# Fitting a nanobody to the ascorbate-specific PTS system EIIA component

How does a binder cover a surface where oily side chains lie among charges and exposed backbone? It has to bury the former while giving the latter partners as good as the water they lose. That is the problem at this site of helices and loops on the ascorbate-specific PTS system EIIA component.

Target sequence: MLTDWINENNLQLFTRVNDWRQAVALAVQPMIESGAVESRYLDAIYAMHEEIGPYYVLAEGIAMPHSRPEDGVIKTALSLMIITEGVSFGSPDNDPVYIVFALAAIDSHSHIEMIASLAKLFCEDDMINQLKKTTDKHKVLEIIRQF

Starting nanobody sequence: EVQLLESGGGEVQPGGSLRLSCAASGFTLSDYWNSWYRQAPGKQREWVSTILTDGNTQYAESVKGRFTISRDNAKNTLYLQMSSLRAEDTAVYYCAAYEWDTILLGPWGGDGKVYWGQGTLVTVKP

Structure prediction before any mutation:
Amino acid sequence: MLTDWINENNLQLFTRVNDWRQAVALAVQPMIESGAVESRYLDAIYAMHEEIGPYYVLAEGIAMPHSRPEDGVIKTALSLMIITEGVSFGSPDNDPVYIVFALAAIDSHSHIEMIASLAKLFCEDDMINQLKKTTDKHKVLEIIRQF
Amino acid sequence: EVQLLESGGGEVQPGGSLRLSCAASGFTLSDYWNSWYRQAPGKQREWVSTILTDGNTQYAESVKGRFTISRDNAKNTLYLQMSSLRAEDTAVYYCAAYEWDTILLGPWGGDGKVYWGQGTLVTVKP
């Protein structure tokens, strides 16, 4: 369940951010502060994005910043960030991005389980549309509890 | 046996257009993510654009709205249509192909190998 990984401490709500770099940094920050990832995990995501583009923007309005377990993952973690005005990541088919799930998995098994849970949410257009508009953390938690 | 060969570079006036091609042999482009990169004199190589196996496209902010990536699967050829060209677009342009890792959801398939072309020069006159 997504609520096994997301609580008030790694859930953030913004009206706007400056750009995709700031969006990714803010989304990964709770995982660094909790000790789930080393700071170089963020550097790895930036480096790969700059090298090959926004590889983690694969669904409309949603970004899933992540890198490999060996890029500094200490334990499996997830964070959620919502940006109501959206931000461009350079993926015309999927921009603007409103929902950012930063994810870190200790191994491939954990990664698969986490992605499966997120995929259930991504299939629910009504829930995604509610999340994009939300300015209330309790409402966000009510929505994701269903997954 | 795997080869990527770019063509279509040349000299162009500011505001002009060019279409770059990248013909692949020895493998099927549409099984891979395909990208264009460029390297200006004295600069690091930078990412320009990617087309995914499903046909979705991605662009660097500096070229968004001016460049269009596409792939002709029947000809096994990648294209970059460039318009509204500027002096800062002057560079050697390279095509590349890399394998996607469906478990980790990233460009780390095939141990991270990237196949590169040899490049084609685009010069935008001052």

Binding has not been measured; all structures and outcomes here are computed predictions. Numbering runs sequentially along each chain, without an antibody scheme. Each trial makes one substitution in the baseline, the best binder so far.

## CDR3 along the target's helices and loops

Is I103E an upgrade?

Prediction: Yes, a large one. The binder's I103 rests against target S108 and I112, with its backbone hydrogen-bonded to H111. Glutamate keeps only the I112 contact, while binder Q58 picks up target S91. These contacts do not explain so large a gain, though a polar residue may suit this spot better. I103E joins the baseline.

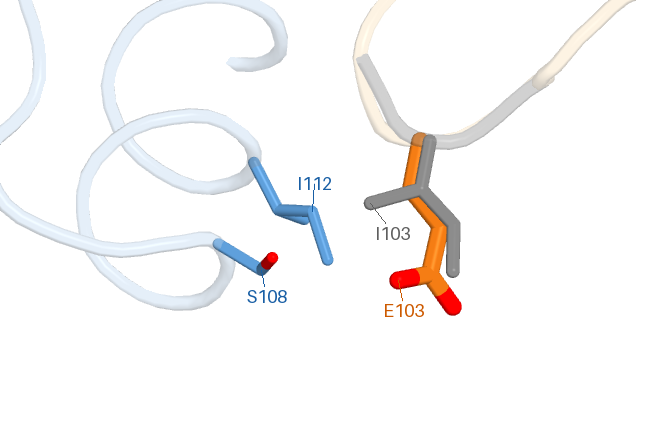
I103E beside target S108 and I112, with the old side chain gray, the new one orange and target residues blue. Only one of the repeated predictions is pictured each time, with dashes for its possible hydrogen bonds; the text goes by what most predictions agree on, which may be fewer bonds.

Following L104V, how does the binder compare with the baseline?

Prediction: It binds far worse. The binder's L104 lies against target H111 and hydrogen-bonds through its backbone to H66. With valine, no reliable complex emerges. Its shorter side chain, branched next to the backbone, may disturb both contacts.

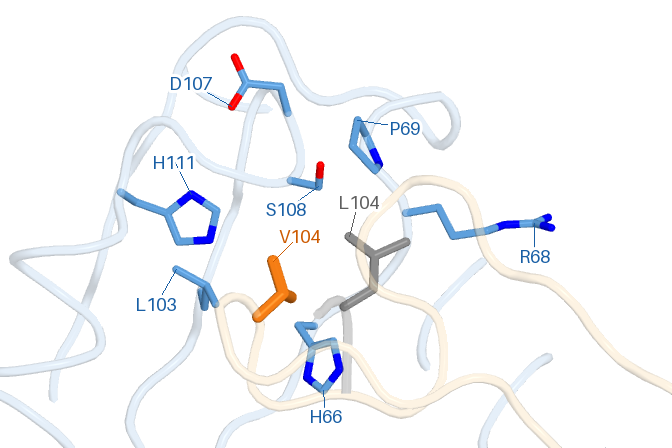
L104V near target H66, R68 and H111.

True or false: L105Q would boost affinity.

Prediction: False; affinity falls sharply. The binder's L105 touches target I115 and makes another backbone hydrogen bond to H66. The glutamine variant cannot be placed with confidence, perhaps because an amide is a poor partner for oily I115.

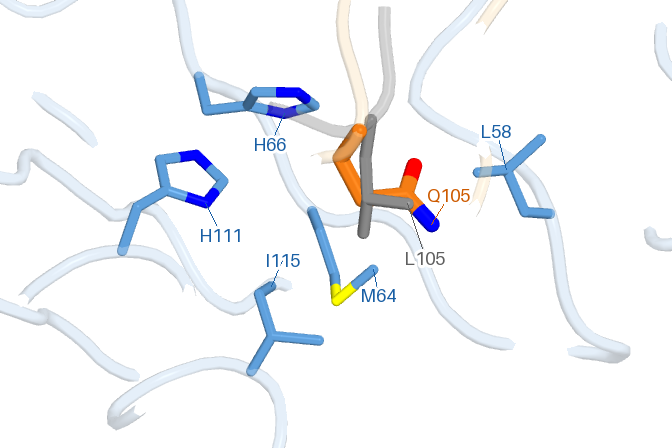
L105Q laid onto the baseline pose, near target M64, H66 and I115.

In what direction, if any, would P107F move binding?

Prediction: Steeply downward. The binder's P107 nestles among target M48, I52 and Y55, whereas phenylalanine leaves the binding arrangement uncertain. Proline probably supplies a compact fit and a fixed bend that the larger ring cannot.

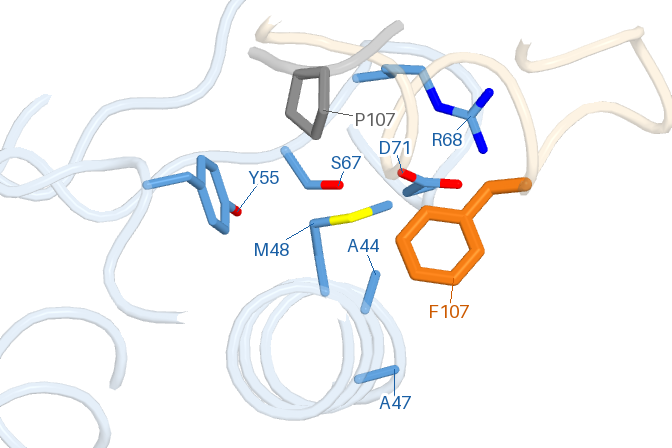
P107F laid onto the baseline pose, near target M48, Y55 and R68.

## Around target I52, P54 and H66

Is Q58S an upgrade?

Prediction: No, a large downgrade. In CDR2, Q58 hydrogen-bonds to the backbone of target P54 and lies against P54 and S91. The serine variant has no dependable placement. Although polar, serine is probably too short to span those loops.

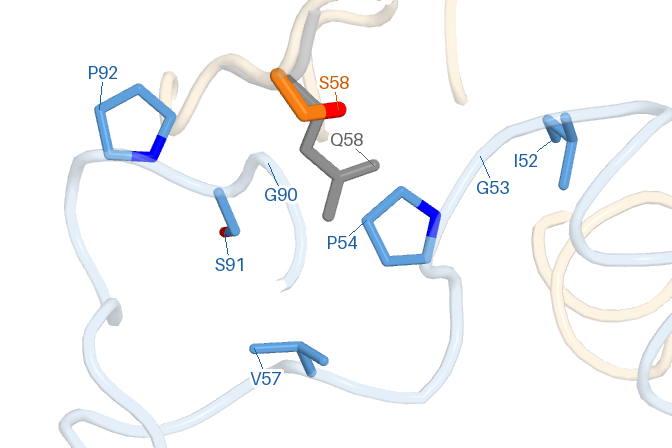
Q58S overlaid on the baseline pose, near target P54 and S91.

How does the binder compare with the baseline after W33L?

Prediction: It binds much worse. In CDR1, W33 leans on target Y55 and L58. Leucine gives no convincing complex, suggesting that oiliness alone cannot replace a broad aromatic face.

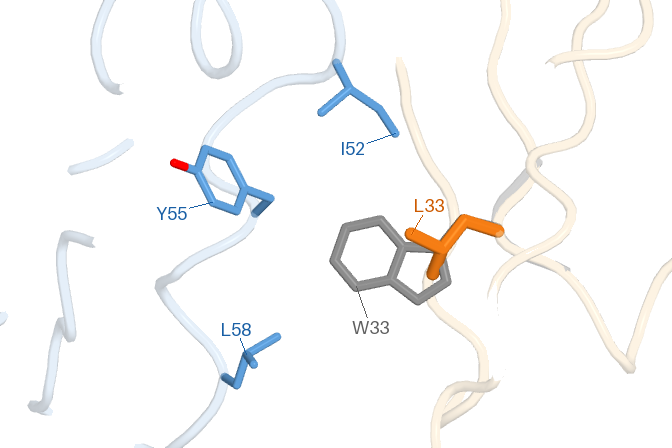
W33L overlaid on the baseline pose, near target I52, Y55 and L58.

True or false: T50L would raise affinity.

Prediction: False; affinity drops a long way. In the baseline, T50 of CDR2 hydrogen-bonds to the backbone of target I52. Leucine adds bulk and has no hydroxyl to offer, which may be why the variant's position on the target is unresolved.

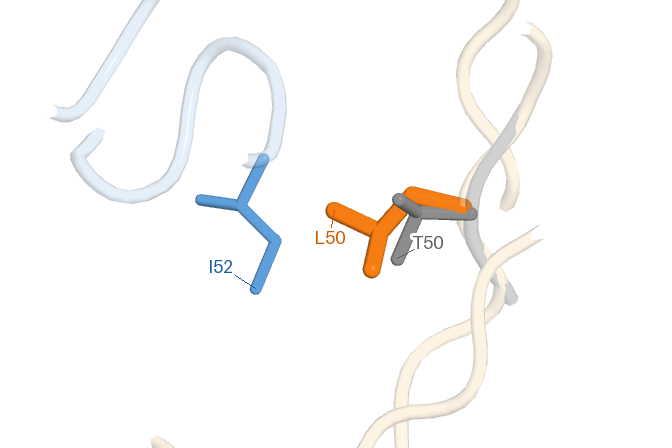
T50L laid onto the baseline pose, beside target I52.

Which way, if any, would L105P move binding?

Prediction: Far downward. No trustworthy complex remains once this CDR3 leucine, which contacts target I115 and H66, is replaced. Proline reaches less far, restricts the backbone and removes its amide hydrogen. As with glutamine, losing a long hydrophobic side chain is a plausible cause.

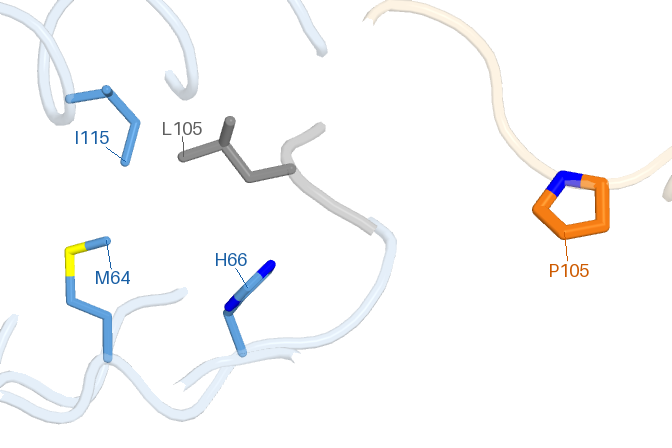
L105P laid onto the baseline pose, near target M64, H66 and I115.

Is S35R an upgrade?

Prediction: No, a downgrade. In CDR1, S35 has no lasting target contact. Arginine reaches target I52 and hydrogen-bonds to its backbone, but binder W47 loses its own bond there and its contact with target E51. Binder N56 also parts from target D93. The arginine seems to crowd an already occupied site.

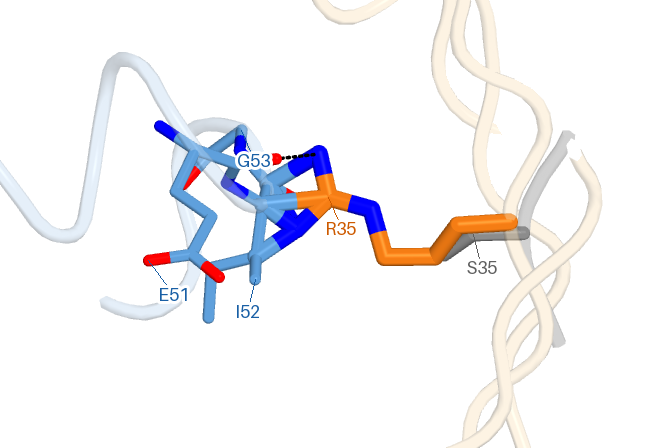
S35R beside target E51, I52 and G53.

Following P107T, how does binding compare with the baseline?

Prediction: It is far weaker. Proline's fit against target M48, I52 and Y55 gives way to an uncertain complex. Since small threonine suffers as bulky phenylalanine does, the proline ring itself probably matters to CDR3.

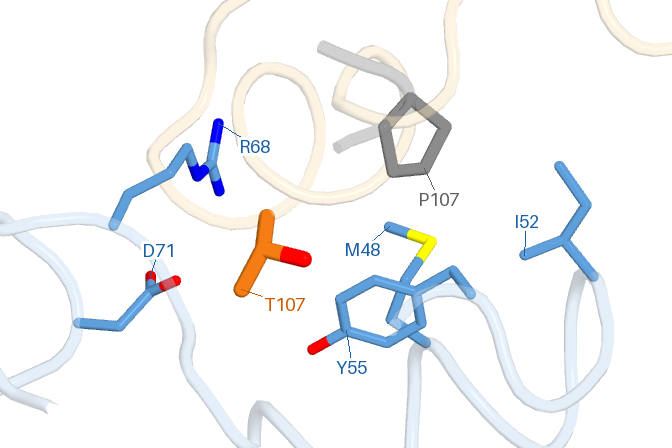
P107T overlaid on the baseline pose, near target M48, I52 and Y55.

## CDR3 opposite target E51 and S108

True or false: Y98R would boost affinity.

Prediction: True, affinity goes up. The binder's Y98 rests on target I52. Arginine preserves that contact and adds a salt bridge to target E51, while binder L104 gains contact with target R68. The likely benefit is charge pairing at no cost in packing. Y98R is carried forward with I103E.

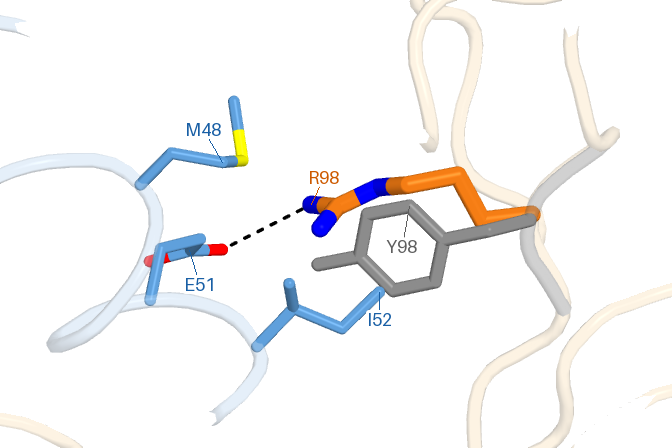
Y98R beside target M48, E51 and I52.

In what direction, if any, would E103H move binding?

Prediction: It stays about where it is. In the current baseline, binder E103 hydrogen-bonds to target S108 and, through its backbone, to H111. Histidine only grazes H111. Neither those bonds nor a negative charge seems essential, so polarity may be what counts. The baseline keeps E103.

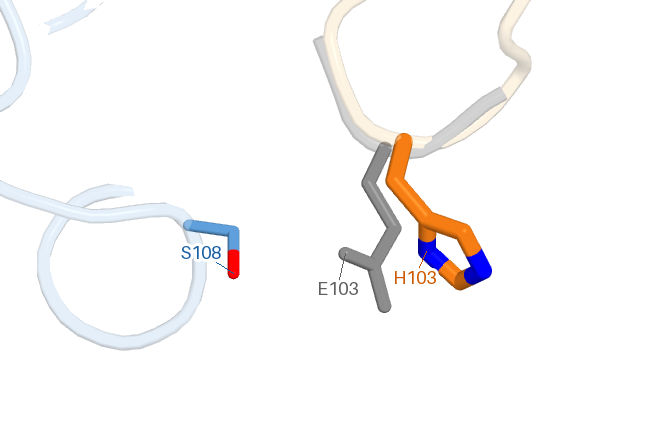
E103H beside target S108.

## Across the target's loops

Is W33Y an upgrade?

Prediction: No, more of a sidegrade. The binder's W33 now touches target I52, Y55 and L58, and tyrosine holds the first two. Set beside the leucine trial, this suggests that an aromatic ring is the main requirement. W33 stays.

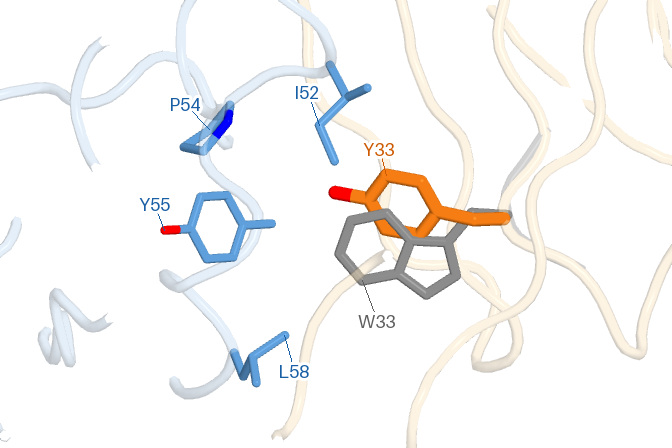
W33Y near target I52, Y55 and L58.

After T57Y, how does the binder compare with the baseline?

Prediction: It binds worse. In CDR2, the backbone of T57 hydrogen-bonds to target D93. Tyrosine loses that bond and merely brushes G90, S91 and P92. Elsewhere, binder W100 gains target Y55, and binder L104 loses target R68. The ring may shift CDR2 without finding a snug place of its own.

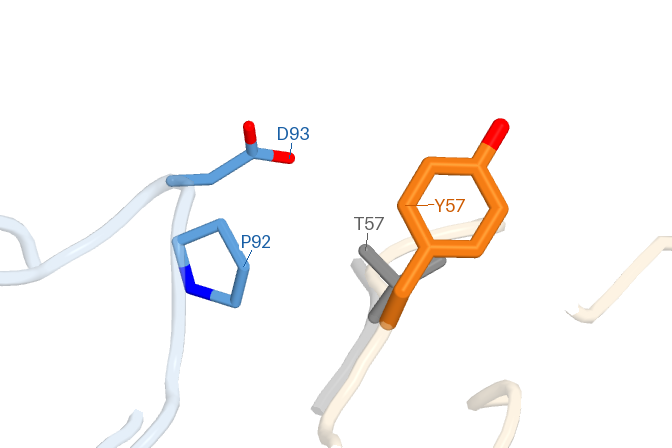
T57Y beside target P92 and D93.

True or false: Q58H would increase affinity.

Prediction: False; affinity stays roughly level. Histidine still lies against target P54 and S91, with its hydrogen bond moving from the P54 backbone to S91. Binder W100 gains target Y55, while binder W47 and T57 lose target P54 and D93, respectively. Unlike serine, histidine seems large enough to bridge the loops. Q58 is retained.

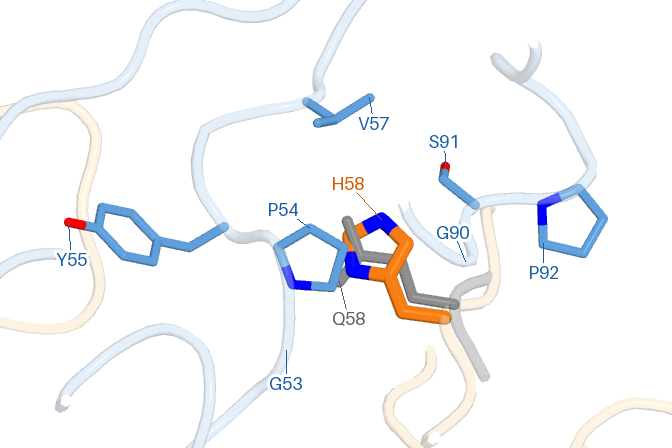
Q58H near target P54, S91 and P92.

Which way, if any, would W100F move binding?

Prediction: Upward. In CDR3, W100 sits against target L58. Phenylalanine only skims Y55 and L58, while binder L104 gains contact with target H111. A smaller ring may let the loop settle better, though the contacts offer no firm explanation. W100F enters the baseline.

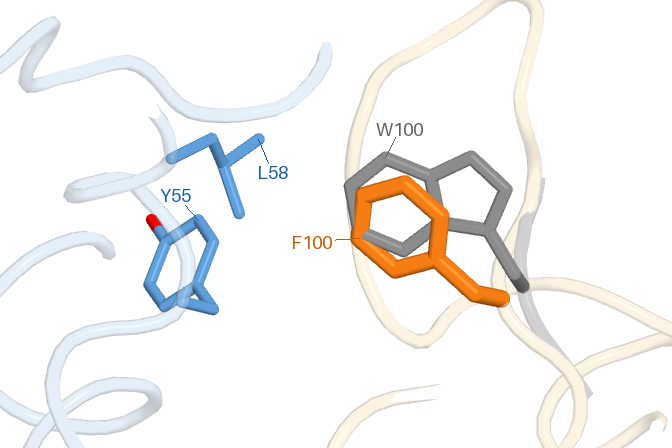
W100F beside target Y55 and L58.

Is W108K an upgrade?

Prediction: No, a sidegrade. In CDR3, W108 spreads across target M48, Y55, H66, S67 and R68, whereas lysine makes no persistent contact. The contacts do not explain why that loss costs so little. The baseline keeps W108.

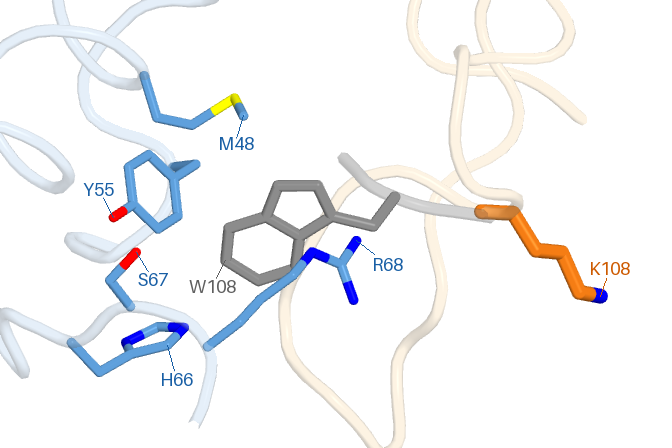
W108K near target M48, Y55, H66, S67 and R68.

## The whole interface

The best design overall carries I103E, Y98R and W100F. It is predicted to bind far better than the start, with a confidently modelled interface.

Final sequence: EVQLLESGGGEVQPGGSLRLSCAASGFTLSDYWNSWYRQAPGKQREWVSTILTDGNTQYAESVKGRFTISRDNAKNTLYLQMSSLRAEDTAVYYCAAREFDTELLGPWGGDGKVYWGQGTLVTVKP

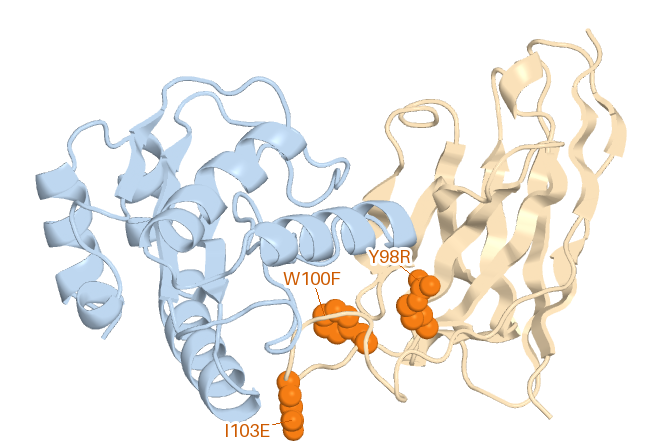
The final complex, with the target pale blue, the binder pale orange and the side chains changed by I103E, Y98R and W100F as orange spheres.

What does this target want from a binder?

The predictions favor a CDR3 with leucines at 104 and 105, meeting target H111 and I115 while their backbone bonds to H66, and proline at 107 against target M48, I52 and Y55. They also favor arginine at binder position 98 opposite target E51, phenylalanine over tryptophan at 100, and a polar residue at 103. Position 108 tolerates lysine despite tryptophan's broad footprint.

Elsewhere on the binder, they favor an aromatic ring at 33 against target Y55, threonine at 50 and 57, and glutamine or histidine at 58 to reach target P54 and S91. Framework Y37 and W47 hydrogen-bond to the target's backbone, though no trial varies them.

The substitutions predicted to hurt are those that shorten or polarize the CDR3 leucines, replace P107, remove the ring at 33, shrink 58, or add bulk at 35, 50 or 57.